# A nanobody against wheat chymotrypsin inhibitor WCI

The target was the chymotrypsin inhibitor WCI from Triticum aestivum.

Target sequence: TSIYTCYEGVGLPVDPLQGCHYYVTSQTCGFVPLLPIEVMKDRCCRELAAISSNCRCEGLRVFIDRAFPPSQSQGGGPPQPPLAPRCPTEVKRDFARTLALPGQCNLPTIHGGPYCVFP

Starting nanobody, numbered sequentially along the chain rather than by an antibody scheme: QVQLQESGGGLVQPGGSLRLSCAASGFKSRNVVESWVRQAPGEGREWVSSIIVSTNTIYYADSVKGRFTIARDNVKNTLYLLMDSLKSDDTAVYYCARQRLTKYDTVSWGQGTQVTVSS

Co-folded model of the target and the binder:
Amino acid sequence: TSIYTCYEGVGLPVDPLQGCHYYVTSQTCGFVPLLPIEVMKDRCCRELAAISSNCRCEGLRVFIDRAFPPSQSQGGGPPQPPLAPRCPTEVKRDFARTLALPGQCNLPTIHGGPYCVFP
Amino acid sequence: QVQLQESGGGLVQPGGSLRLSCAASGFKSRNVVESWVRQAPGEGREWVSSIIVSTNTIYYADSVKGRFTIARDNVKNTLYLLMDSLKSDDTAVYYCARQRLTKYDTVSWGQGTQVTVSS
Repeated sequence: TSIYTCYEGVGLPVDPLQGCHYYVTSQTCGFVPLLPIEVMKDRCCRELAAISSNCRCEGLRVFIDRAFPPSQSQGGGPPQPPLAPRCPTEVKRDFARTLALPGQCNLPTIHGGPYCVFP
Repeated sequence: QVQLQESGGGLVQPGGSLRLSCAASGFKSRNVVESWVRQAPGEGREWVSSIIVSTNTIYYADSVKGRFTIARDNVKNTLYLLMDSLKSDDTAVYYCARQRLTKYDTVSWGQGTQVTVSS
């Protein structure tokens, strides 16, 4: 019942969890951030906490897929040369999948505990 | 290509006030964090205050809350730090810094301005 309402503008804010973007990239991409870790984490976790528990996993999914879209199969071409140090998108996605867990935001979800099942 | 230039430092007595400025030339992206960071002699850099330009969200270190005010002039592209009730512990080189929030990017640093609080 409640997961059926987890759309942007209904059970989720529009463009959810934007405060988590900087936190995730700072923890996975090896750059030195200008905000302390506690400030970045608090900013992210407040946004996640503001989503009802039944919609937190869907909010994370929407955020992850928009901010860190999965790699597309592109005709088996050779690896692209890096222009600058960049972290792999899957590392950012994997980290962001942990945001509800203990040690991160530690927030209950539709599954009763602080975890999500992602496709 | 972004250059940051601090000014406004100096010698001041305990309890005094100073206003630091950080003029930025070039790009005017709003999806950035701008920060003041200080470094006392023989110590590491200490975060002081930050502003997220796009949302005007402001953060302070506990050591400066209530005494320092961060502000920004969007027309002049200038960041300020208004420092009141200065203490000897505030003696440091103060740097402004700028970093994009959603792209993997290195921090742009100014050259620093010296603040000395002594009787």

Nothing here was measured: the structures and the effects on binding were all computed predictions.

## Across the CDR loops

Trial 1 made D105N in CDR3, and with it included the binder was predicted to underperform the starting design. The aspartate had only grazed target F31, and the asparagine brushed target T25 and F31. Next door, binder Y104 lost its packing against F31, so the cost may have been indirect.

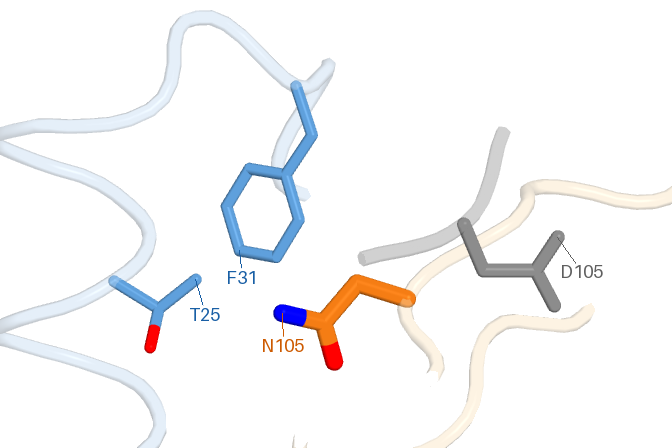
D105N beside target T25 and F31, with the old side chain in gray, the new one in orange and target residues in blue. In every panel, a dashed line is a polar contact in that particular model; the discussion ignores those that don't recur across predictions.

In trial 2, introducing I52Q into CDR2 sharply lowered the predicted affinity. The isoleucine had rested against R43, on a target helix, whereas the variant could not be placed reliably. Arginine has a hydrocarbon stem beneath its charged tip, and a polar amide was perhaps a poor replacement for a hydrophobic partner there.

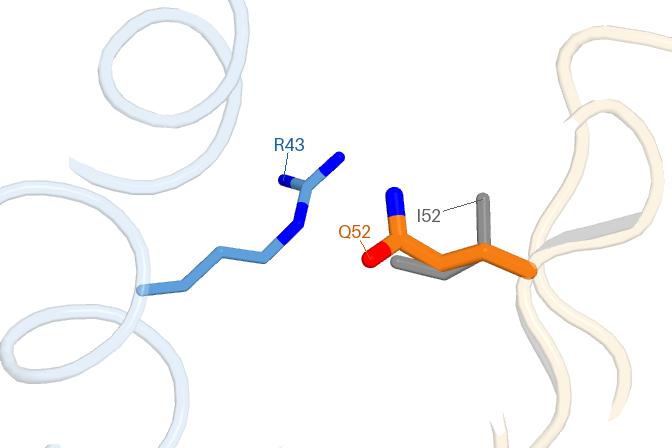
I52Q near target R43, with the variant laid onto the earlier design's pose.

Under R98Y in CDR3, trial 3, the modelled affinity held steady. Arginine and tyrosine alike made only glancing contact with target L34, which suggested that this side chain had little part in the interface. The substitution was not kept.

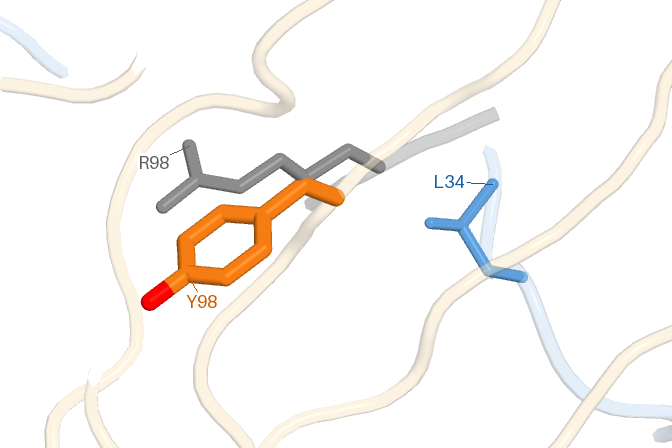
R98Y beside target L34.

Trial 4, T102Y in CDR3, came out as affinity-reducing in the prediction. The threonine had lain against target H21. A rigid aromatic ring may have been hard to fit against that helix, but the variant had no dependable pose in which to check.

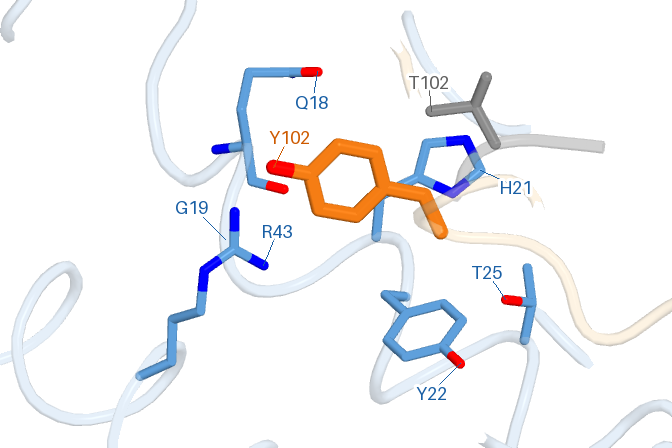
T102Y laid onto the earlier design's pose, with target Q18, G19, H21, Y22, T25 and R43.

With V33G in CDR1, the binder of trial 5 was expected to fall far behind the starting design. The valine had packed against target Y22, L34 and L35, and without it no convincing complex emerged. Glycine both removes hydrophobic surface and loosens the backbone, and either could have mattered.

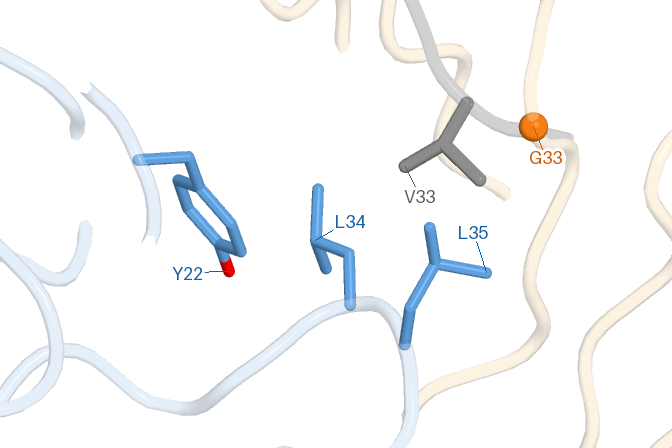
V33G with target Y22, L34 and L35.

Trial 6 introduced V33L and S35T in CDR1 together with L101I and Y104W in CDR3, which lowered the predicted affinity. Binder L33 kept the valine's partners, while T35 still touched target L34 but lost the serine's hydrogen bond to its backbone. Binder I101 gave up the leucine's contact with target Y22. The tryptophan lay against target H21, Y22, T25 and F31, where the tyrosine had met C29, F31 and P85. The losses may have outweighed the new packing, though no single substitution could be blamed.

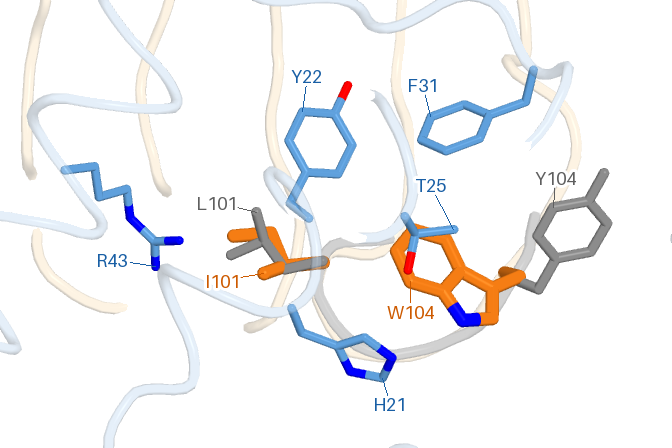
Y104W and L101I with target H21, Y22, T25, F31 and R43, the old binder laid onto the new pose.

Under Y104K alone, in trial 7, the computed affinity went down. The tyrosine's packing on target C29, F31 and P85 gave way to an uncertain pose. A flexible, charged lysine was plausibly a poor match for this largely nonpolar patch.

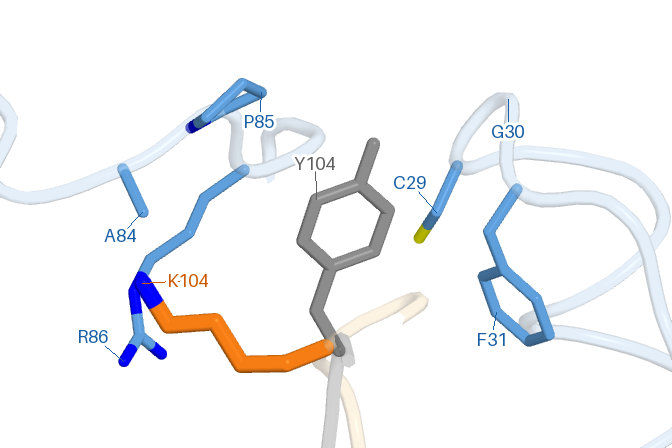
Y104K laid onto the earlier design's pose, with target C29, G30, F31, A84, P85 and R86.

For trial 8, A97M at the base of CDR3, the prediction was strongly affinity-reducing. The alanine's methyl group had sat against target L34, a loop residue also surrounded by binder V33, S35, Q99, V107 and W109. The variant found no reliable placement, probably because methionine took up room that the leucine needed. The starting design remained the best so far.

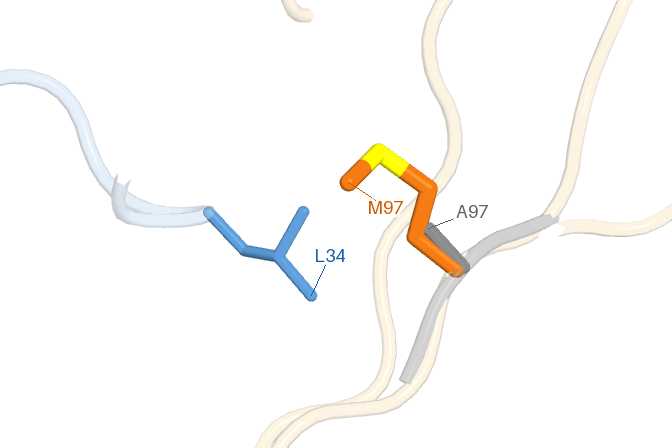
A97M beside target L34, with the variant laid onto the earlier design's pose.

## CDR2, CDR3 and the target's helices

Trial 9 combined I52F in CDR2 with T102R, Y104P and V107T in CDR3, and with these included the binder was predicted to outbind the starting design. The phenylalanine kept the contact with target R43 and also reached Y22 and L35, as a broader hydrophobic side chain might. Binder R102 stayed against target H21 and added a hydrogen bond to Q18. Of the tyrosine's former partners, the proline retained target F31, and binder T107 met target L34 as the valine had.

Elsewhere, binder W47 and S50 gained packing on target L35 while V33 lost it, and binder Y59 came against target R43. The benefit could not be assigned to any one substitution, and all four were carried forward in the best design so far.

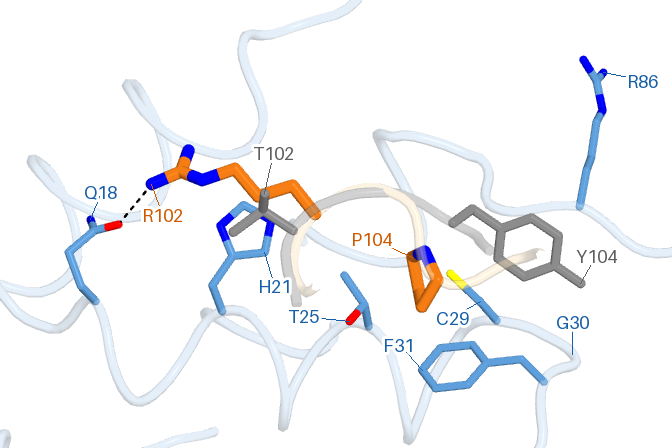
Y104P and T102R with target Q18, H21, T25, C29, G30, F31 and R86.

In trial 10, introducing T57D into CDR2 raised the predicted affinity. The threonine had made no lasting contact with the target, whereas the aspartate formed a salt bridge with target R43. The likely advantage was that an idle position now answered the arginine's charge, with no packing sacrificed. T57D was kept.

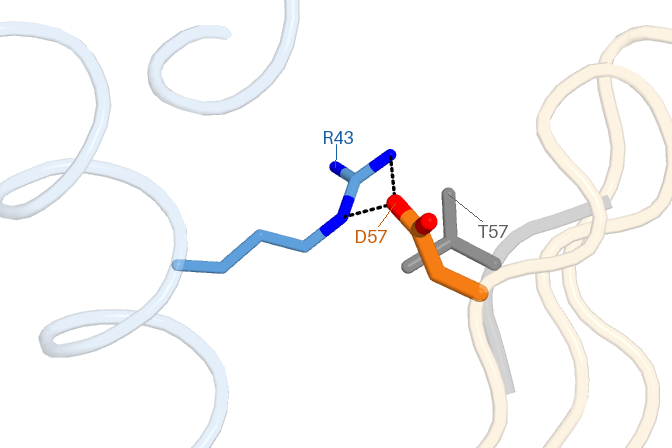
T57D beside target R43.

Under T107L in CDR3, trial 11, the modelled affinity went down. In the best design so far the threonine only skimmed target L34, and the leucine packed against it properly. However, binder V33 lost its contact with L34, binder S35 lost its hydrogen bond to that residue's backbone, and binder F52 left target Y22. The extra bulk seemed to disturb the surrounding fit, despite gains such as a salt bridge from binder R102 to target D15. The threonine stayed.

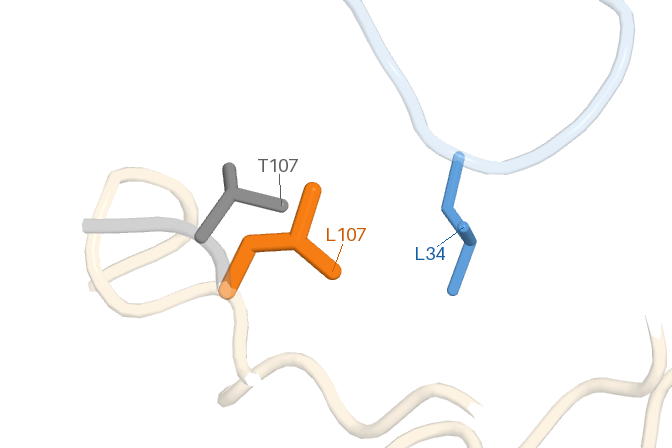
T107L beside target L34.

Trial 12, R100D in CDR3, was computed to be affinity-neutral. The arginine had scarcely reached target Y22, and the aspartate had no consistent partner. Tolerance of a full charge reversal suggested a side chain outside the working interface, and the substitution was set aside.

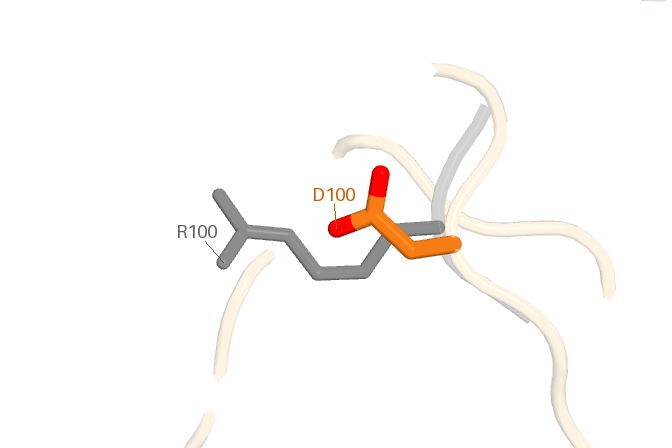
R100D, with no target residue close enough to be drawn.

With F52Q in CDR2, the binder of trial 13 was predicted to fall far short of the best design so far. The glutamine made a hydrogen bond to target R43, but the ring's packing against target Y22, L35 and R43 was gone. Framework W47 of the binder also lost target L35 and V39. As in trial 2, the position appeared to need hydrophobic bulk, so the phenylalanine stayed.

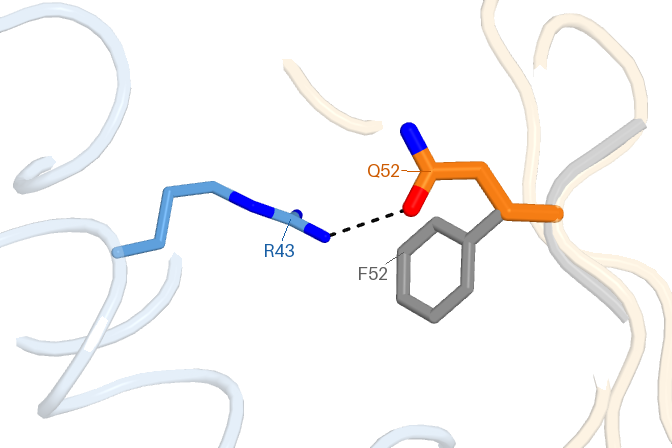
F52Q near target R43, with the old binder laid onto the new pose.

## Around target L34, Y22 and R43

In trial 14, introducing A97L at the base of CDR3 greatly lowered the expected affinity. The leucine touched target L34 as the alanine had, but binder V33 lost its packing on L34, binder S35 its hydrogen bond to the L34 backbone, and binder S50 its contact with target L35. New CDR2 contacts with target D42, R43 and R46 did not make up the difference. Together with A97M, this pointed to a space too tight for a large side chain, and the alanine was retained.

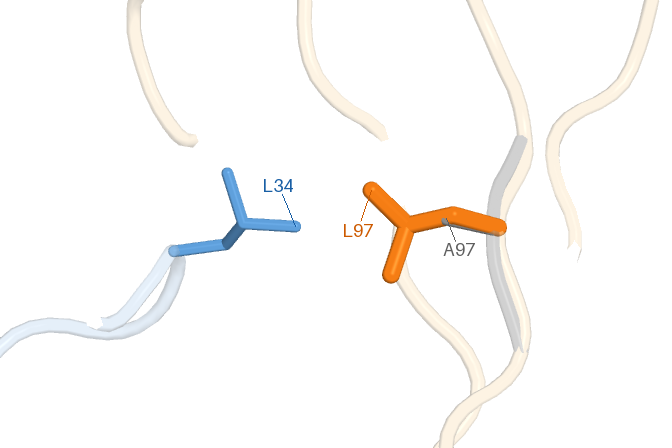
A97L beside target L34, with the old binder laid onto the new pose.

Under T55D in CDR2, trial 15, the predicted affinity went up. A passing contact with target R43 became a salt bridge, while binder D57 gained a salt bridge to target R46 and binder Y59 a hydrogen bond to target D42. Around target L34, binder V37 gained packing as the V33 contact and the S35 hydrogen bond dropped out, and binder F52 lost target Y22. A more acidic loop facing the helix's arginines apparently outweighed those losses, and T55D joined the best design so far.

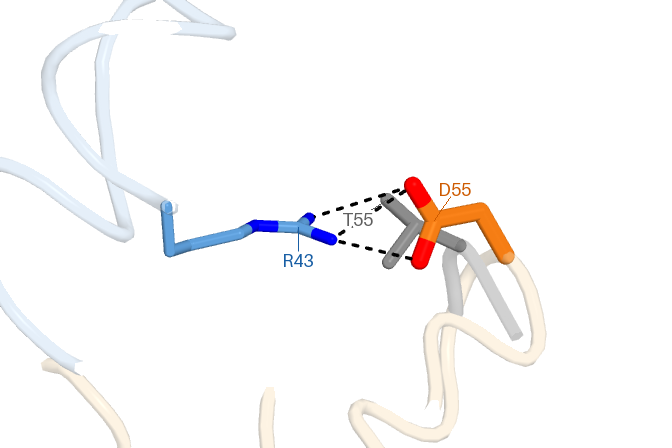
T55D near target R43, with the old binder laid onto the new pose.

For trial 16, L101D in CDR3, the prediction was affinity-neutral. The leucine had packed against target Q18 and Y22, with a main-chain hydrogen bond to Y22, and the aspartate kept only the Y22 packing. Binder S35 regained its bond to target L34 and binder F52 returned to Y22, while binder Y59 lost target D42. These shifts may have roughly cancelled, and the substitution was not adopted.

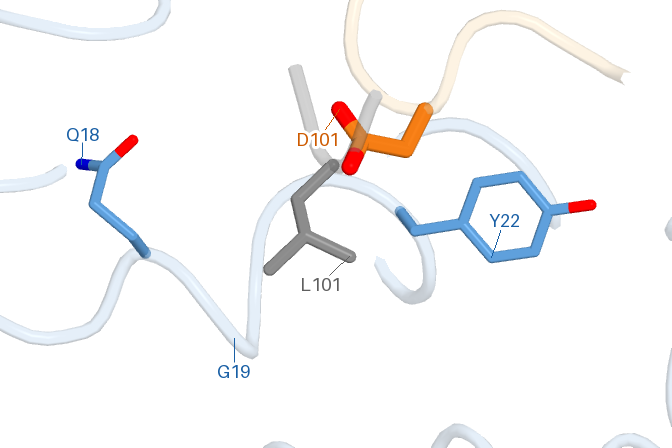
L101D with target Q18, G19 and Y22.

With S35M in CDR1, the binder of trial 17 was expected to track the best design so far closely. The serine by now only brushed target L34 and L35, and the methionine packed against both. Binder V37 and Q99 lost their hold on L34, though, so the longer side chain seemed mostly to redistribute contacts. It was not kept.

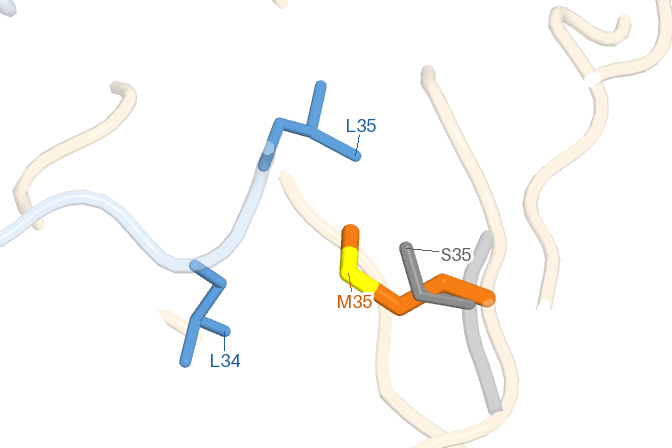
S35M with target L34 and L35.

In trial 18, introducing F52D into CDR2 lowered the computed affinity by a wide margin. The aspartate formed a salt bridge with target R43 in place of the ring's packing on L35 and R43. The binder shifted on the target, and its W47 came away from target L35 and V39. Acidic residues had helped at binder positions 55 and 57, where there was little packing to lose, but here charge apparently could not replace a hydrophobic support. The phenylalanine stayed.

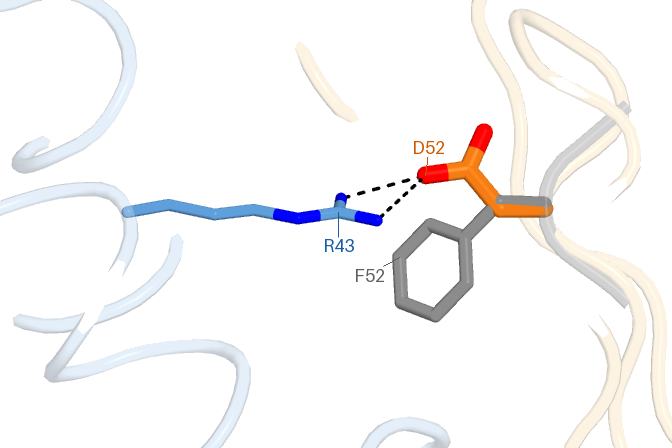
F52D near target R43, with the old binder laid onto the new pose.

Under S35I in CDR1, trial 19, the modelled affinity held steady. Like methionine, isoleucine turned the serine's light touch on target L34 and L35 into packing, and again binder V37 lost L34. This looked like another even exchange, and the serine was retained.

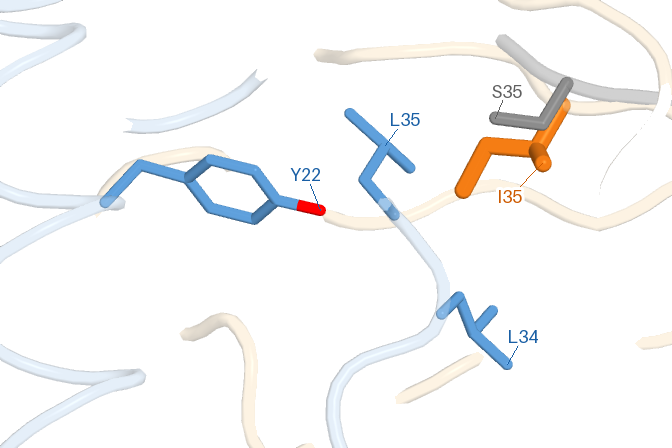
S35I with target Y22, L34 and L35.

## The interface as a whole

The best design overall was that of trial 15, carrying I52F, T55D, T57D, T102R, Y104P and V107T. It was predicted to bind far better than the starting nanobody, and its interface was modelled with confidence.

Final sequence: QVQLQESGGGLVQPGGSLRLSCAASGFKSRNVVESWVRQAPGEGREWVSSIFVSDNDIYYADSVKGRFTIARDNVKNTLYLLMDSLKSDDTAVYYCARQRLRKPDTTSWGQGTQVTVSS

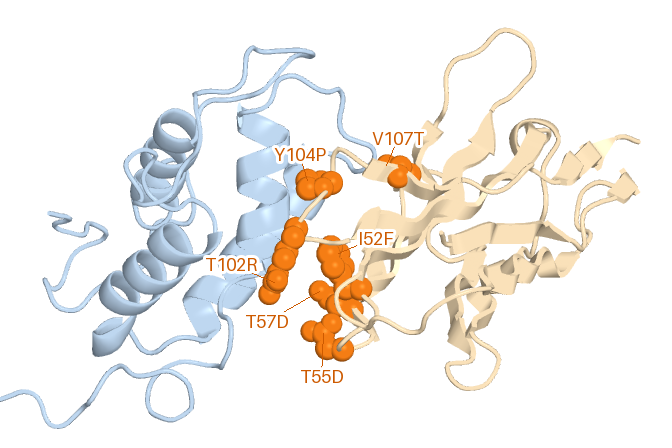
The whole final complex, with the target in pale blue, the binder in pale orange and the side chains that differ from the start as orange spheres.

The predictions favored a close, mostly hydrophobic fit around the target's L34 to P36 loop and nearby Y22, supplied by binder V33, V37, W47, S50, F52, Q99 and W109. Within it, they preferred a small alanine at binder position 97, valine over glycine at 33 and threonine over leucine at 107. Position 35 accepted larger hydrophobic residues without benefit, and the substitutions at 98 and 100 made little difference.

Toward target R43 and R46, they favored a hydrophobic side chain at binder position 52, with aspartates at 55 and 57 to answer the charge and Y59 lying along the helix. In CDR3, binder R102 met target D15, Q18 and H21, and binder P104 lay against target Y22, T25 and F31, although neither substitution was tested alone. Tyrosine at 102, lysine at 104 and asparagine at 105 were each disfavored. The changes to avoid most, going by predicted affinity, were removing the side chain at binder position 33, enlarging the one at 97, and trading the packing at 52 for a polar or charged contact.